# Fitting a nanobody to an aphid SWIM-type domain protein

How does a binder cover a surface where greasy side chains, exposed backbone and charges lie side by side? That was the problem posed by this site on a SWIM-type domain-containing protein from Macrosiphum euphorbiae. Its leucines, isoleucines and methionine offered nonpolar contact, but any polar group buried along with them would lose its water and need another partner.

The target sequence was: MDRISLADIYTFCSATPNTRNMVEGENILNSGHLINCGYISKDLKEINILGMCLQTSAIRDKPHNITGSLQLNENGLKVTKISCTCKAGNSQKCKHIVSTLLYLNRNGISSLEPISQTDLKCSWSGHYLDEVKI

The starting nanobody was: EVQLVESGGGLVQPGGSLRLSCAASGFTVRTSSMGWFRQAPGQEREFVAWIYGRSGTAYYSDSAKGRFTISRDNAKNTVYLQMNSLKPEDTGVYFCAKPVYDESKGENSLSWGQGTQVTVSS

A model of the two together, with the target as the first chain:
Amino acid sequence: MDRISLADIYTFCSATPNTRNMVEGENILNSGHLINCGYISKDLKEINILGMCLQTSAIRDKPHNITGSLQLNENGLKVTKISCTCKAGNSQKCKHIVSTLLYLNRNGISSLEPISQTDLKCSWSGHYLDEVKI
Amino acid sequence: EVQLVESGGGLVQPGGSLRLSCAASGFTVRTSSMGWFRQAPGQEREFVAWIYGRSGTAYYSDSAKGRFTISRDNAKNTVYLQMNSLKPEDTGVYFCAKPVYDESKGENSLSWGQGTQVTVSS
């Protein structure tokens, strides 16, 4: 399965549709404040994702980073680990994590773009190779 | 390397229009999430508009909805912000931005252009 289910999100986040983190996470997604969601690495069994979420409409500090690992199995897509750089991020239940999981629910992992191919920092590191020549 | 160069700013009267351009190099705009922020003097940069990935779904701040339109020209590798019905409150430096991944820190960040000044003055 390409998508994490809503039931799994509710279970993972210890939430219902009306819990504050779910409501706020949906608002983040609908406002476009989850400004990037892509993958660092992907194989047949595991995908490692990165997300970037604005804290507010006004930028005072860097956007929050969401990092996570999901595994594919015959029962679907399961979150094994996810964290956010916000104060509540180690709980795995913050609104930024919720927005990321809702994004995966709506779009599926097949919609994710590789971070290394589209958004990578410049090739000055000397080891970066762009698979798509432009 | 990723480079973003904004242009199209200027002085305009309230109610007027401007079209900002963000010329990109080092990546293709067709598949990239990108957008615009603005900064008034003494203020923090604030979200204006965003165009998401290959789908091109657009998002706007409350102040921009109905007045501004973000778009891409893939042939010119350029992102635009069409700004109509401009108000003095829209005055500021407008920055184009793109998510990038900093491998040395293992984290996302934003790459910024130099900015272009928009002044709306009666």
């Amino acid at each position: 399965m390409d998508r994490i289910s809503l039931a799994d999100i509710y279970t993972f986040c210890s939430a219902t549709p009306n819990t504050r983190n779910m409501v706020e996470g949906e608002n983040i997604l609908n406002s476009g404040h989850l400004i990037n969601c892509g993958y660092i690495s992907k194989d047949l069994k595991e995908i490692n994702i990165l997300g970037m979420c604005l804290q507010t409409s006004a930028i005072r500090d860097k956007p929050h980073n969401i990092t996570g690992s999901l595994q594919l199995n015959e029962n679907g897509l399961k979150v094994t680990k996810i964290s956010c750089t916000c104060k509540a991020g180690n709980s795995q239940k913050c609104k930024h994590i919720v927005s990321t999981l809702l994004y995966l629910n709506r779009n599926g992992i097949s919609s994710l773009e590789p971070i290394s191919q589209t958004d990578l920092k410049c090739s000055w590191s000397g080891h970066y190779l762009d698979e798509v020549k432009i | 390397e990723v480079q973003l160069v904004e242009s199209g700013g200027g002085l305009v009267q309230p109610g007027g229009s401007l079209r900002l351009s963000c010329a990109a190099s080092g990546f293709t705009v067709r598949t990239s999430s990108m957008g615009w922020f603005r900064q008034a003097p003494g203020q923090e940069r604030e979200f204006v508009a965003w165009i998401y990935g290959r789908s091109g779904t657009a998002y706007y701040s409350d102040s921009a909805k109905g007045r501004f339109t973000i778009s891409r020209d893939n042939a010119k590798n350029t992102v635009y912000l069409q700004m109509n019905s401009l108000k003095p409150e829209d005055t500021g430096v407008y920055f184009c931005a793109k998510p990038v991944y900093d491998e040395s820190k293992g984290e996302n960040s934003l790459s910024w252009g130099q900015g272009t000044q928009v002044t709306v003055s009666s």

Every statement about binding here rests on a prediction, and the structures too were computed rather than measured. Residues are numbered sequentially along each chain, without an antibody scheme. Each variant was built on, and compared with, the best design so far, called the reference.

In the starting model, the binder's framework residues Phe37, Glu44, Arg45 and Phe47 met the target loop spanning Leu54 to Arg60. CDR2 lay against target Asn30 to Ile35, while CDR3 reached across target Leu50 and Met52 toward Asp119.

## The CDR2 aromatics and neighbouring CDR1

With p.Trp50Glu + p.Tyr59Leu, computed binding went down sharply. Binder Trp50 had rested on target Ile35 and hydrogen-bonded to its backbone, while binder Tyr59 had covered target Asn30, Ser31 and Gly32, where a helix runs into a loop. The variant could not be placed reliably, so its contacts were unknown. Removing both rings plausibly took away too much flat contact surface.

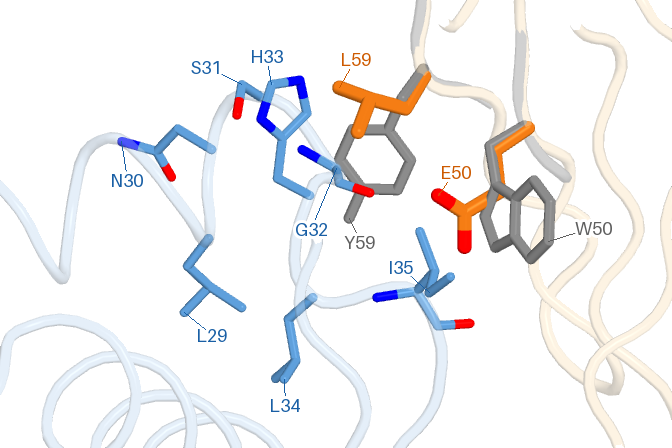
The changes p.Trp50Glu + p.Tyr59Leu are laid onto the reference pose, with old side chains gray, new ones orange and target Leu29 to Ile35 blue. Dashes in these pictures mark polar contacts in a single prediction; the description keeps to bonds found in a majority of the models.

The pair p.Ser33Thr + p.Tyr59Thr also sent computed binding far down. Binder Ser33, in CDR1, had only grazed target Ile35 and Asn36, and no trustworthy model showed what either threonine did. Threonine keeps a hydroxyl but lacks tyrosine's reach, which may have mattered at position 59.

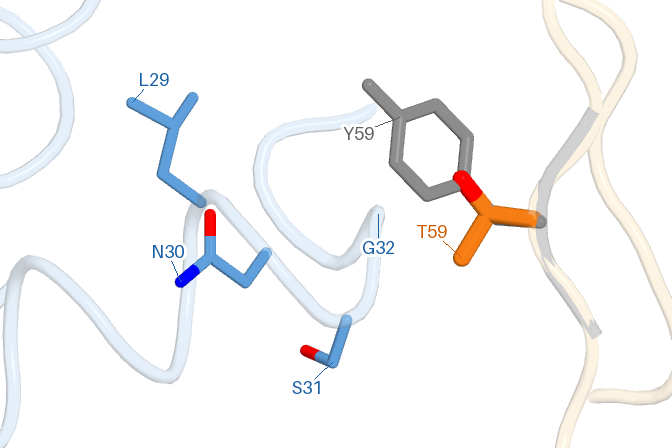
The change p.Tyr59Thr is laid onto the reference pose beside target Leu29 to Gly32.

For p.Phe27Arg + p.Tyr59Gln, computed binding went down. In CDR1, Arg27 settled against target Thr118 and made a backbone hydrogen bond to it, where phenylalanine had hardly touched. Binder Gln59, however, kept only target Gly32 of the tyrosine's partners. The nanobody shifted, and although its Phe47 gained contact with target Gly32, the backbone hydrogen bonds from binder Arg45 to target Ile59 and from binder Phe47 to target Ser57 were lost. The local gains apparently did not repay those losses.

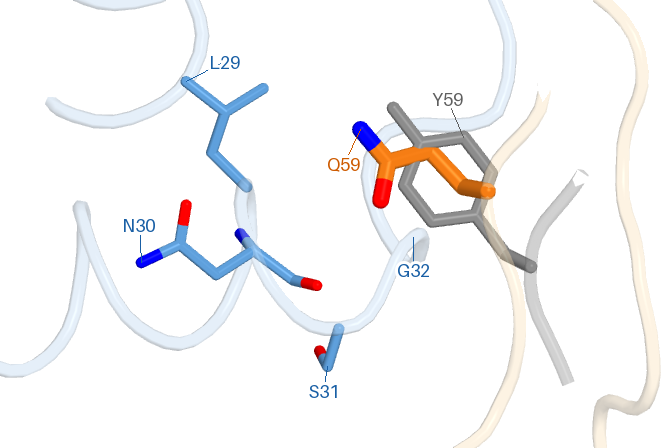
The change p.Tyr59Gln is shown with target Asn30, Ser31 and Gly32.

## The CDR3 and CDR2 sides of the site

In CDR3, p.Tyr101Asn + p.Ser104Asn brought computed binding down steeply. Binder Tyr101 had lain against target Leu50, Ile115 and Leu120, its backbone bonded to that of target Asp119, whereas binder Ser104 had no lasting contact. The variant's placement was uncertain, but a short polar amide would be a poor substitute for a ring among such nonpolar neighbours.

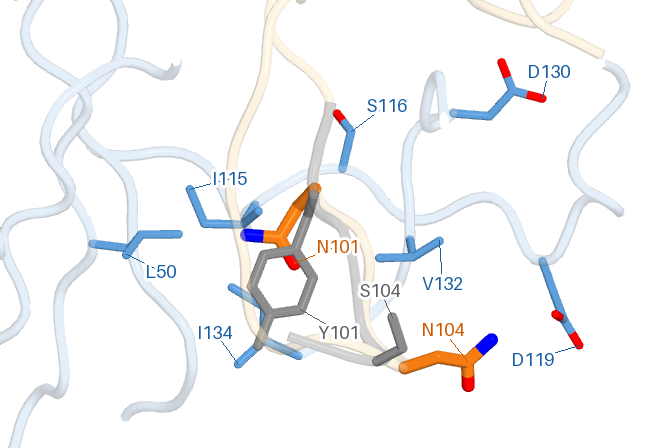
The changes p.Tyr101Asn + p.Ser104Asn are shown with target residues including Leu50, Ile115 and Asp119.

Back in CDR2, p.Trp50Phe + p.Tyr59Val produced a large fall in computed binding, and no dependable arrangement emerged. Phenylalanine is aromatic but has no ring NH to offer the backbone of target Ile35, and valine is probably too short to span target Asn30 to Gly32. Either shortfall could have contributed.

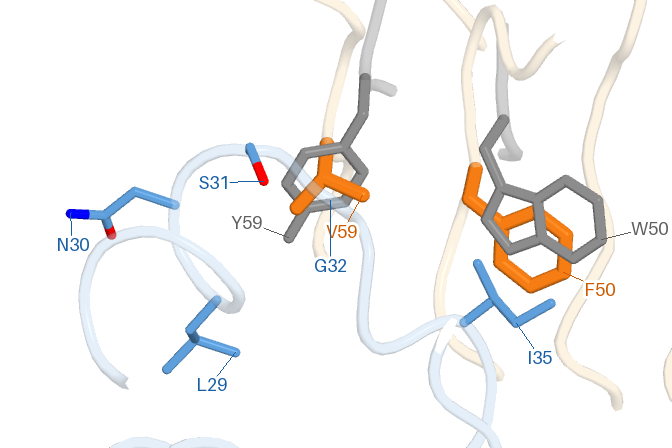
The changes p.Trp50Phe + p.Tyr59Val appear with target Leu29 to Gly32 and Ile35.

After p.Tyr101Glu + p.Ser109Thr, computed binding was again far lower. Binder Ser109 had merely brushed target Met52. The new contacts could not be established, though glutamate in the tyrosine's place would put a charge beside target Leu50 and Ile115 and near the acidic Asp119, a likely cost.

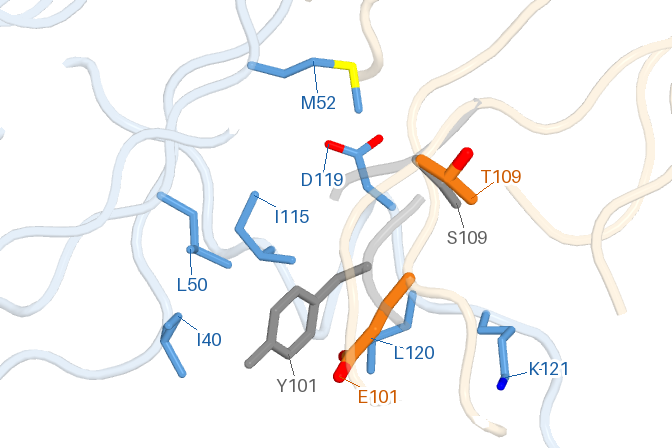
The changes p.Tyr101Glu + p.Ser109Thr are laid onto the reference pose near target Leu50, Met52, Ile115 and Asp119.

Combining p.Tyr59Ile + p.Ser109Arg drove computed binding down a long way. A branched aliphatic group replaced the ring over target Asn30 to Gly32, and a long cation replaced the small serine near target Met52. Without a credible model of the complex, contacts could not explain the result.

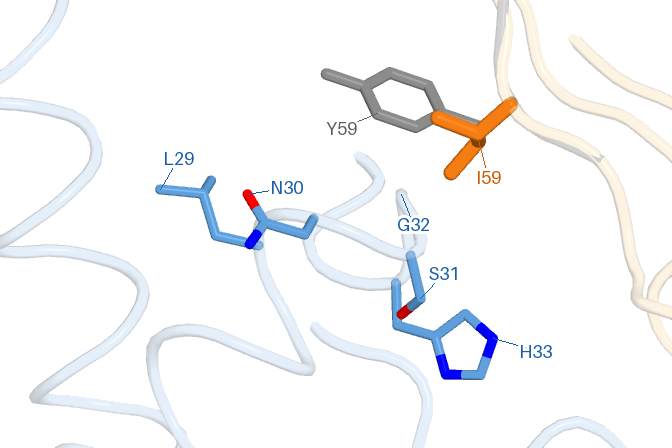
The change p.Tyr59Ile is laid onto the reference pose beside target Leu29 to His33.

## The target strands around Asn36 and Met52

With p.Tyr52Trp + p.Asn108Leu, computed binding went up greatly, and both changes were carried into a new reference. In CDR2, Tyr52 had leaned only on target Tyr103. The larger tryptophan kept that contact, added a hydrogen bond to it and spread over target Leu34, Ile35, Asn36 and Cys37.

In CDR3, Leu108 gave up the asparagine's hydrogen bond to the backbone of target Gly51 but fitted against target Asn36, Leu50, Gly51 and Met52, keeping its own backbone bond to target Asn65. A salt bridge between binder Asp102 and target Lys121 disappeared. Broader nonpolar contact seemed to outweigh the polar losses, although this variant could not divide the credit between the changes.

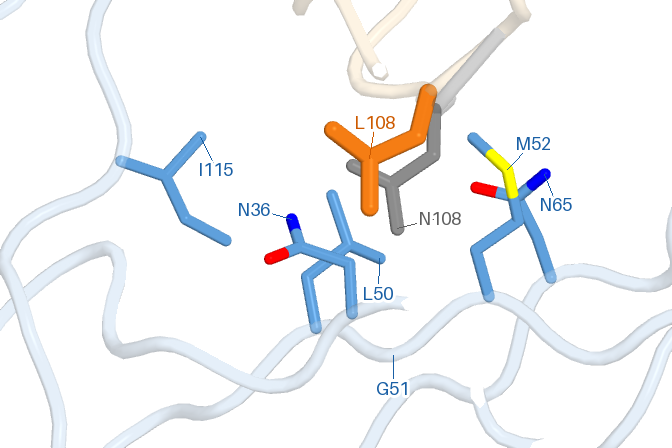
The change p.Asn108Leu is shown among target Asn36, Leu50, Gly51, Met52 and Asn65.

Against this reference, p.Tyr59Leu + p.Leu108Ala lowered computed binding. Binder Ala108 still touched target Leu50 and Met52 but no longer reached Asn36 or Gly51, and binder Leu59 met only target Gly32. The nanobody moved, picking up contacts with target Ile59 and Lys62 while losing its framework's backbone bonds to target Ser57 and Ile59. Both smaller side chains covered less surface, so both may have cost something.

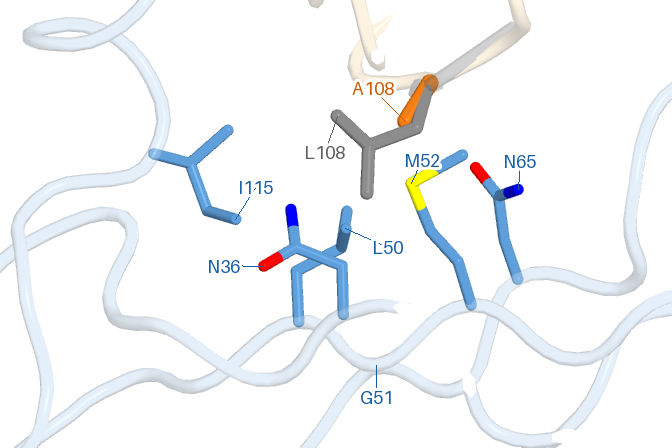
The change p.Leu108Ala is shown with target Asn36, Leu50, Gly51 and Met52.

The variant p.Thr28Tyr + p.Pro99Ile also took computed binding down. Binder position 28, in CDR1, had no persistent contact in either form. In CDR3, Ile99 kept the proline's contacts with target Asn36 and Met52 and added Ile35, which binder Leu110 then ceased to touch; binder Ser33 gained a hydrogen bond to target Asn36. These exchanges did not explain the fall. Proline's rigidity may have helped to shape the loop.

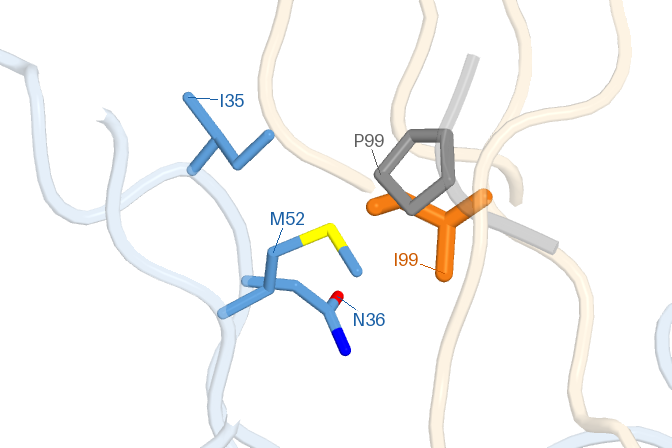
The change p.Pro99Ile appears beside target Ile35, Asn36 and Met52.

## The CDR1 rim and the centre of the interface

The CDR1 changes p.Gly26Lys + p.Thr31Ala left computed binding about level and were not kept. Binder Lys26 reached target Trp124, where glycine had no regular partner, and binder Ala31 skimmed target Glu113 just as threonine had. An extra contact at the rim apparently added little.

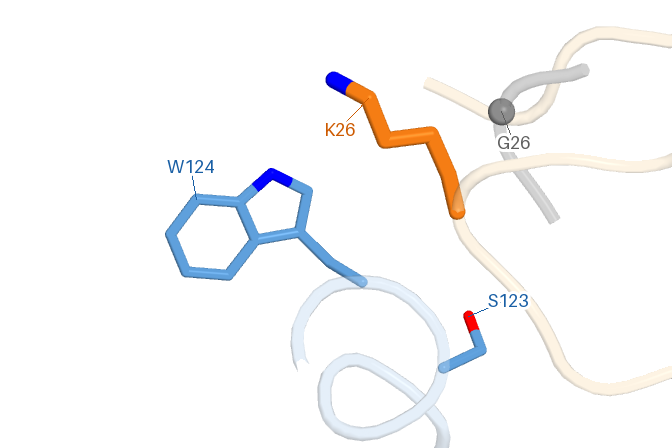
The change p.Gly26Lys is shown with target Ser123 and Trp124.

With p.Trp50Met + p.Leu108Tyr, computed binding went down heavily. Binder Met50 still touched target Ile35 but could not donate tryptophan's hydrogen bond to its backbone. Binder Tyr108 lost target Gly51, yet reached Ile115 and hydrogen-bonded to Asn36. The missing indole was a plausible cause, though the bulkier residue at 108 might also have fitted less well than its contacts suggested.

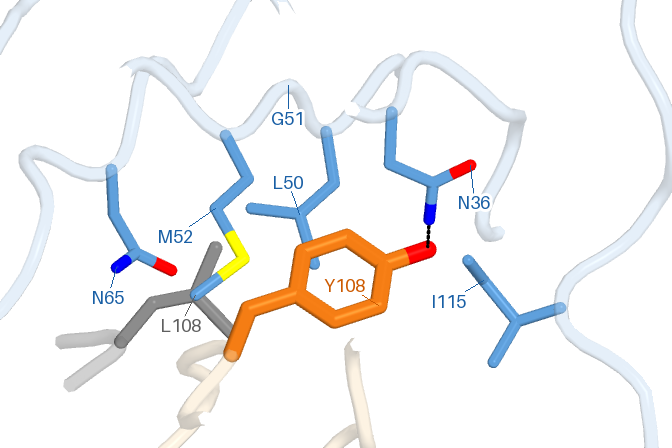
The change p.Leu108Tyr is shown among target Asn36, Leo50, Met52 and Ile115.

Next, p.Tyr59Leu + p.Gly106Lys cut computed binding severely. In CDR3, Gly106 had lightly touched target Leu50, and the lysine found no stable partner. Binder Leu59 again held only target Gly32, and again the nanobody shifted and lost its backbone bonds to target Ser57 and Ile59. This recurring pattern suggested that binder Tyr59 helped keep the framework aligned with that target loop, although it was never changed alone.

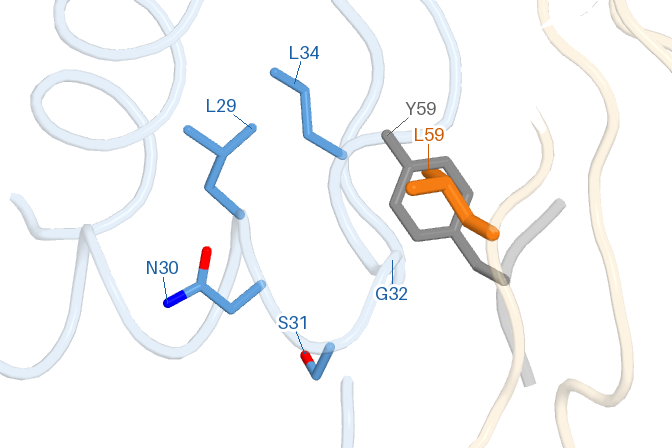
The change p.Tyr59Leu appears with target Leu29 to Gly32 and Leu34.

## Around target Glu113 and Ile115

Under p.Arg54Asp + p.Tyr101Gln, computed binding dropped far below the reference. In CDR2, Arg54 had formed a salt bridge with target Glu113, and aspartate put a like charge there. In this reference binder Tyr101 lay against target Ile40, Leu50 and Ile115, of which glutamine retained only Ile115. Charge repulsion and lost nonpolar contact were both likely penalties.

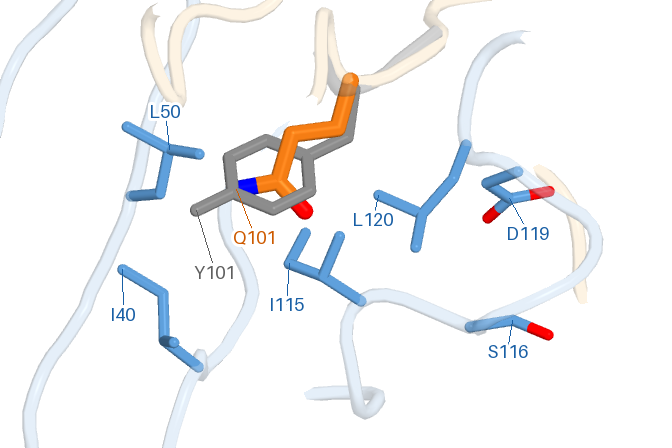
The change p.Tyr101Gln is shown with target Ile40, Leu50 and Ile115.

Introducing p.Ser32Tyr + p.Pro99Phe moved computed binding down. In CDR1, Tyr32 reached target Glu113, Pro114 and Leu120 and bonded to the Pro114 backbone, where serine had made no consistent contact. Binder Phe99 kept target Asn36 but traded Met52 for Glu113. As the nanobody shifted, its Ser33 gained hydrogen bonding to target Glu113, while its Arg54 lost the salt bridge, its Trp52 lost the bond to target Tyr103 and its Leu110 left target Pro63. The new rings seemed to win contacts at the expense of the existing fit.

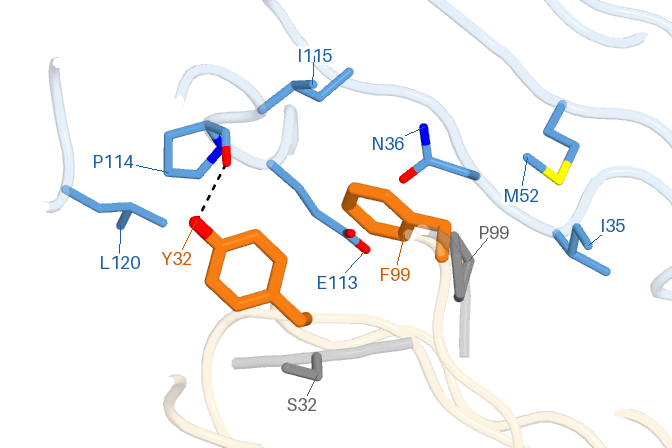
The changes p.Ser32Tyr + p.Pro99Phe are shown with target Asn36, Met52, Glu113, Pro114 and Leu120.

After p.Trp52Val + p.Tyr101Met, computed binding was essentially unchanged, and the reference stayed. Binder Met101 lost target Ile40 but kept Leu50 and Ile115, consistent with a need for nonpolar bulk that asparagine, glutamate and glutamine had not met. Binder Val52 gave up nearly all the tryptophan's contacts and scarcely reached target Tyr103. Elsewhere, binder Thr31 gained contact with target Glu113, and binder Leu110 left target Pro63. The contacts did not explain why so much could be shed. The result hinted that binder Leu108 had mattered more than Trp52 in the earlier rise, without isolating it.

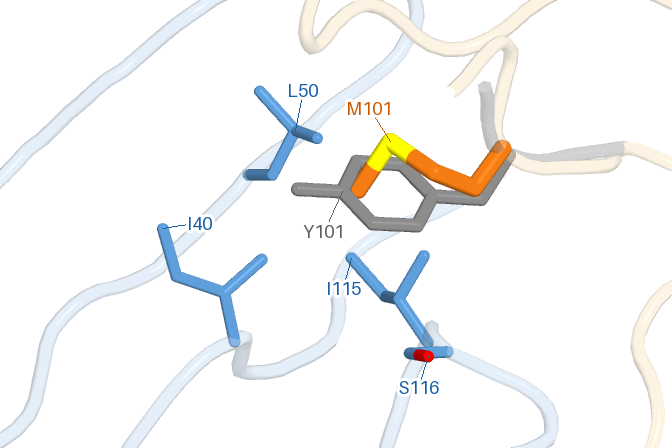
The change p.Tyr101Met appears beside target Ile40, Leu50 and Ile115.

With p.Ser33Asn + p.Arg54Lys, computed binding went up, and this variant became the reference. Where serine had only grazed the strand, binder Asn33 hydrogen-bonded to the backbone of target Ile35 and to Asn36. Binder Lys54 preserved the salt bridge with target Glu113, lay along Ser111 and Glu113, and bonded to the backbone of target Ser110. Binder Trp52 lost its hydrogen bond to target Tyr103. Both new side chains seemed well matched in length to polar partners, and either could have supplied the gain.

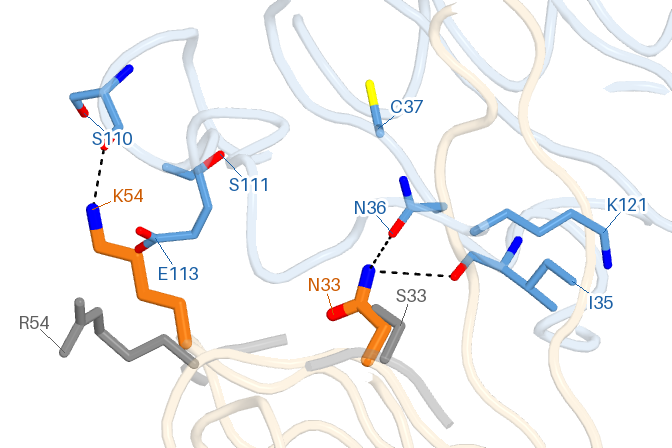
The changes p.Ser33Asn + p.Arg54Lys are shown with target Ile35, Asn36, Ser110, Ser111 and Glu113.

## The edge at target Lys62

The changes p.Gly26Arg + p.Glu107Asp made no appreciable difference to computed binding and were not carried forward. Binder Arg26, like the glycine, had no sustained contact. In CDR3, Asp107 kept the glutamate's salt bridge with target Lys62, suggesting that either length of acid could serve.

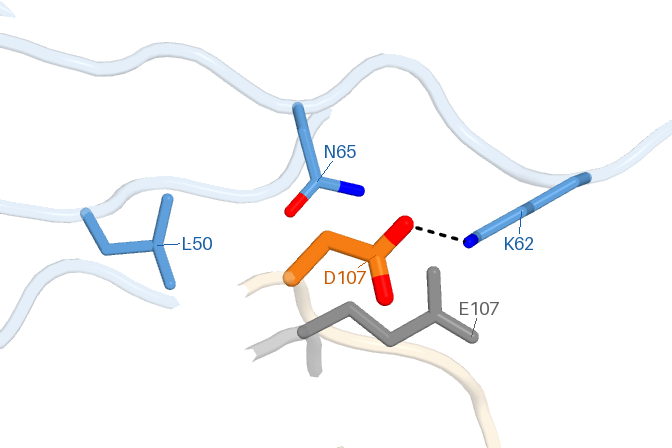
The change p.Glu107Asp is shown with target Leu50, Lys62 and Asn65.

## The whole interface

The best design overall carried p.Ser33Asn + p.Tyr52Trp + p.Arg54Lys + p.Asn108Leu. Its computed binding stood far above that of the start, and its interface was predicted with confidence.

Its sequence was: EVQLVESGGGLVQPGGSLRLSCAASGFTVRTSNMGWFRQAPGQEREFVAWIWGKSGTAYYSDSAKGRFTISRDNAKNTVYLQMNSLKPEDTGVYFCAKPVYDESKGELSLSWGQGTQVTVSS

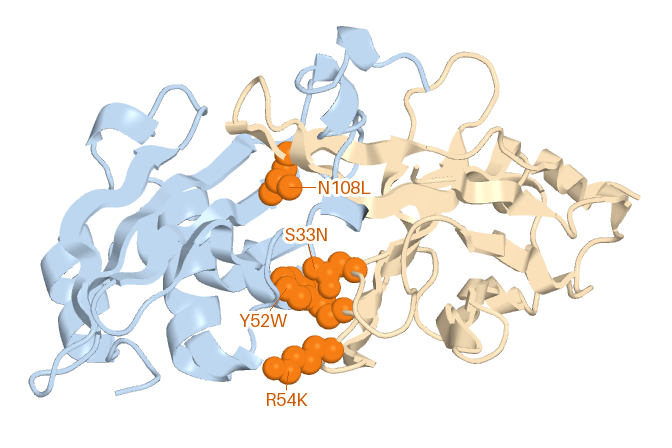
The whole final complex is shown with the target pale blue, the binder pale orange and the side chains that differ from the start as orange spheres.

What, then, did this target want? Since changes always came in pairs, the preferences at single positions remained inferences. In CDR2, the predictions favored Trp50, with its hydrogen bond to the backbone of target Ile35, and Tyr59, lying across target Asn30 to Gly32. Alongside them, they favored keeping binder Arg45 and Phe47 paired with the backbone of target Ile59 and Ser57. Tryptophan at binder position 52 made broad contact, though valine was tolerated in one pairing.

In CDR3, the predictions favored Pro99, a medium-sized nonpolar leucine at 108 against target Leu50 and Met52, and tyrosine or methionine at 101 against target Leu50 and Ile115. Around that centre, they favored binder Asn33 facing target Ile35 and Asn36, a positive charge at binder position 54 for target Glu113, and either acid at binder position 107 for target Lys62.

They weighed against replacing binder Trp50 or Tyr59 with smaller residues, and against amides or an acid at binder position 101, an acid at 54, or bulky substitutes for Pro99. Extra contacts at the rim brought no predicted benefit in these variants, least of all when the nanobody shifted and lost bonds it already had.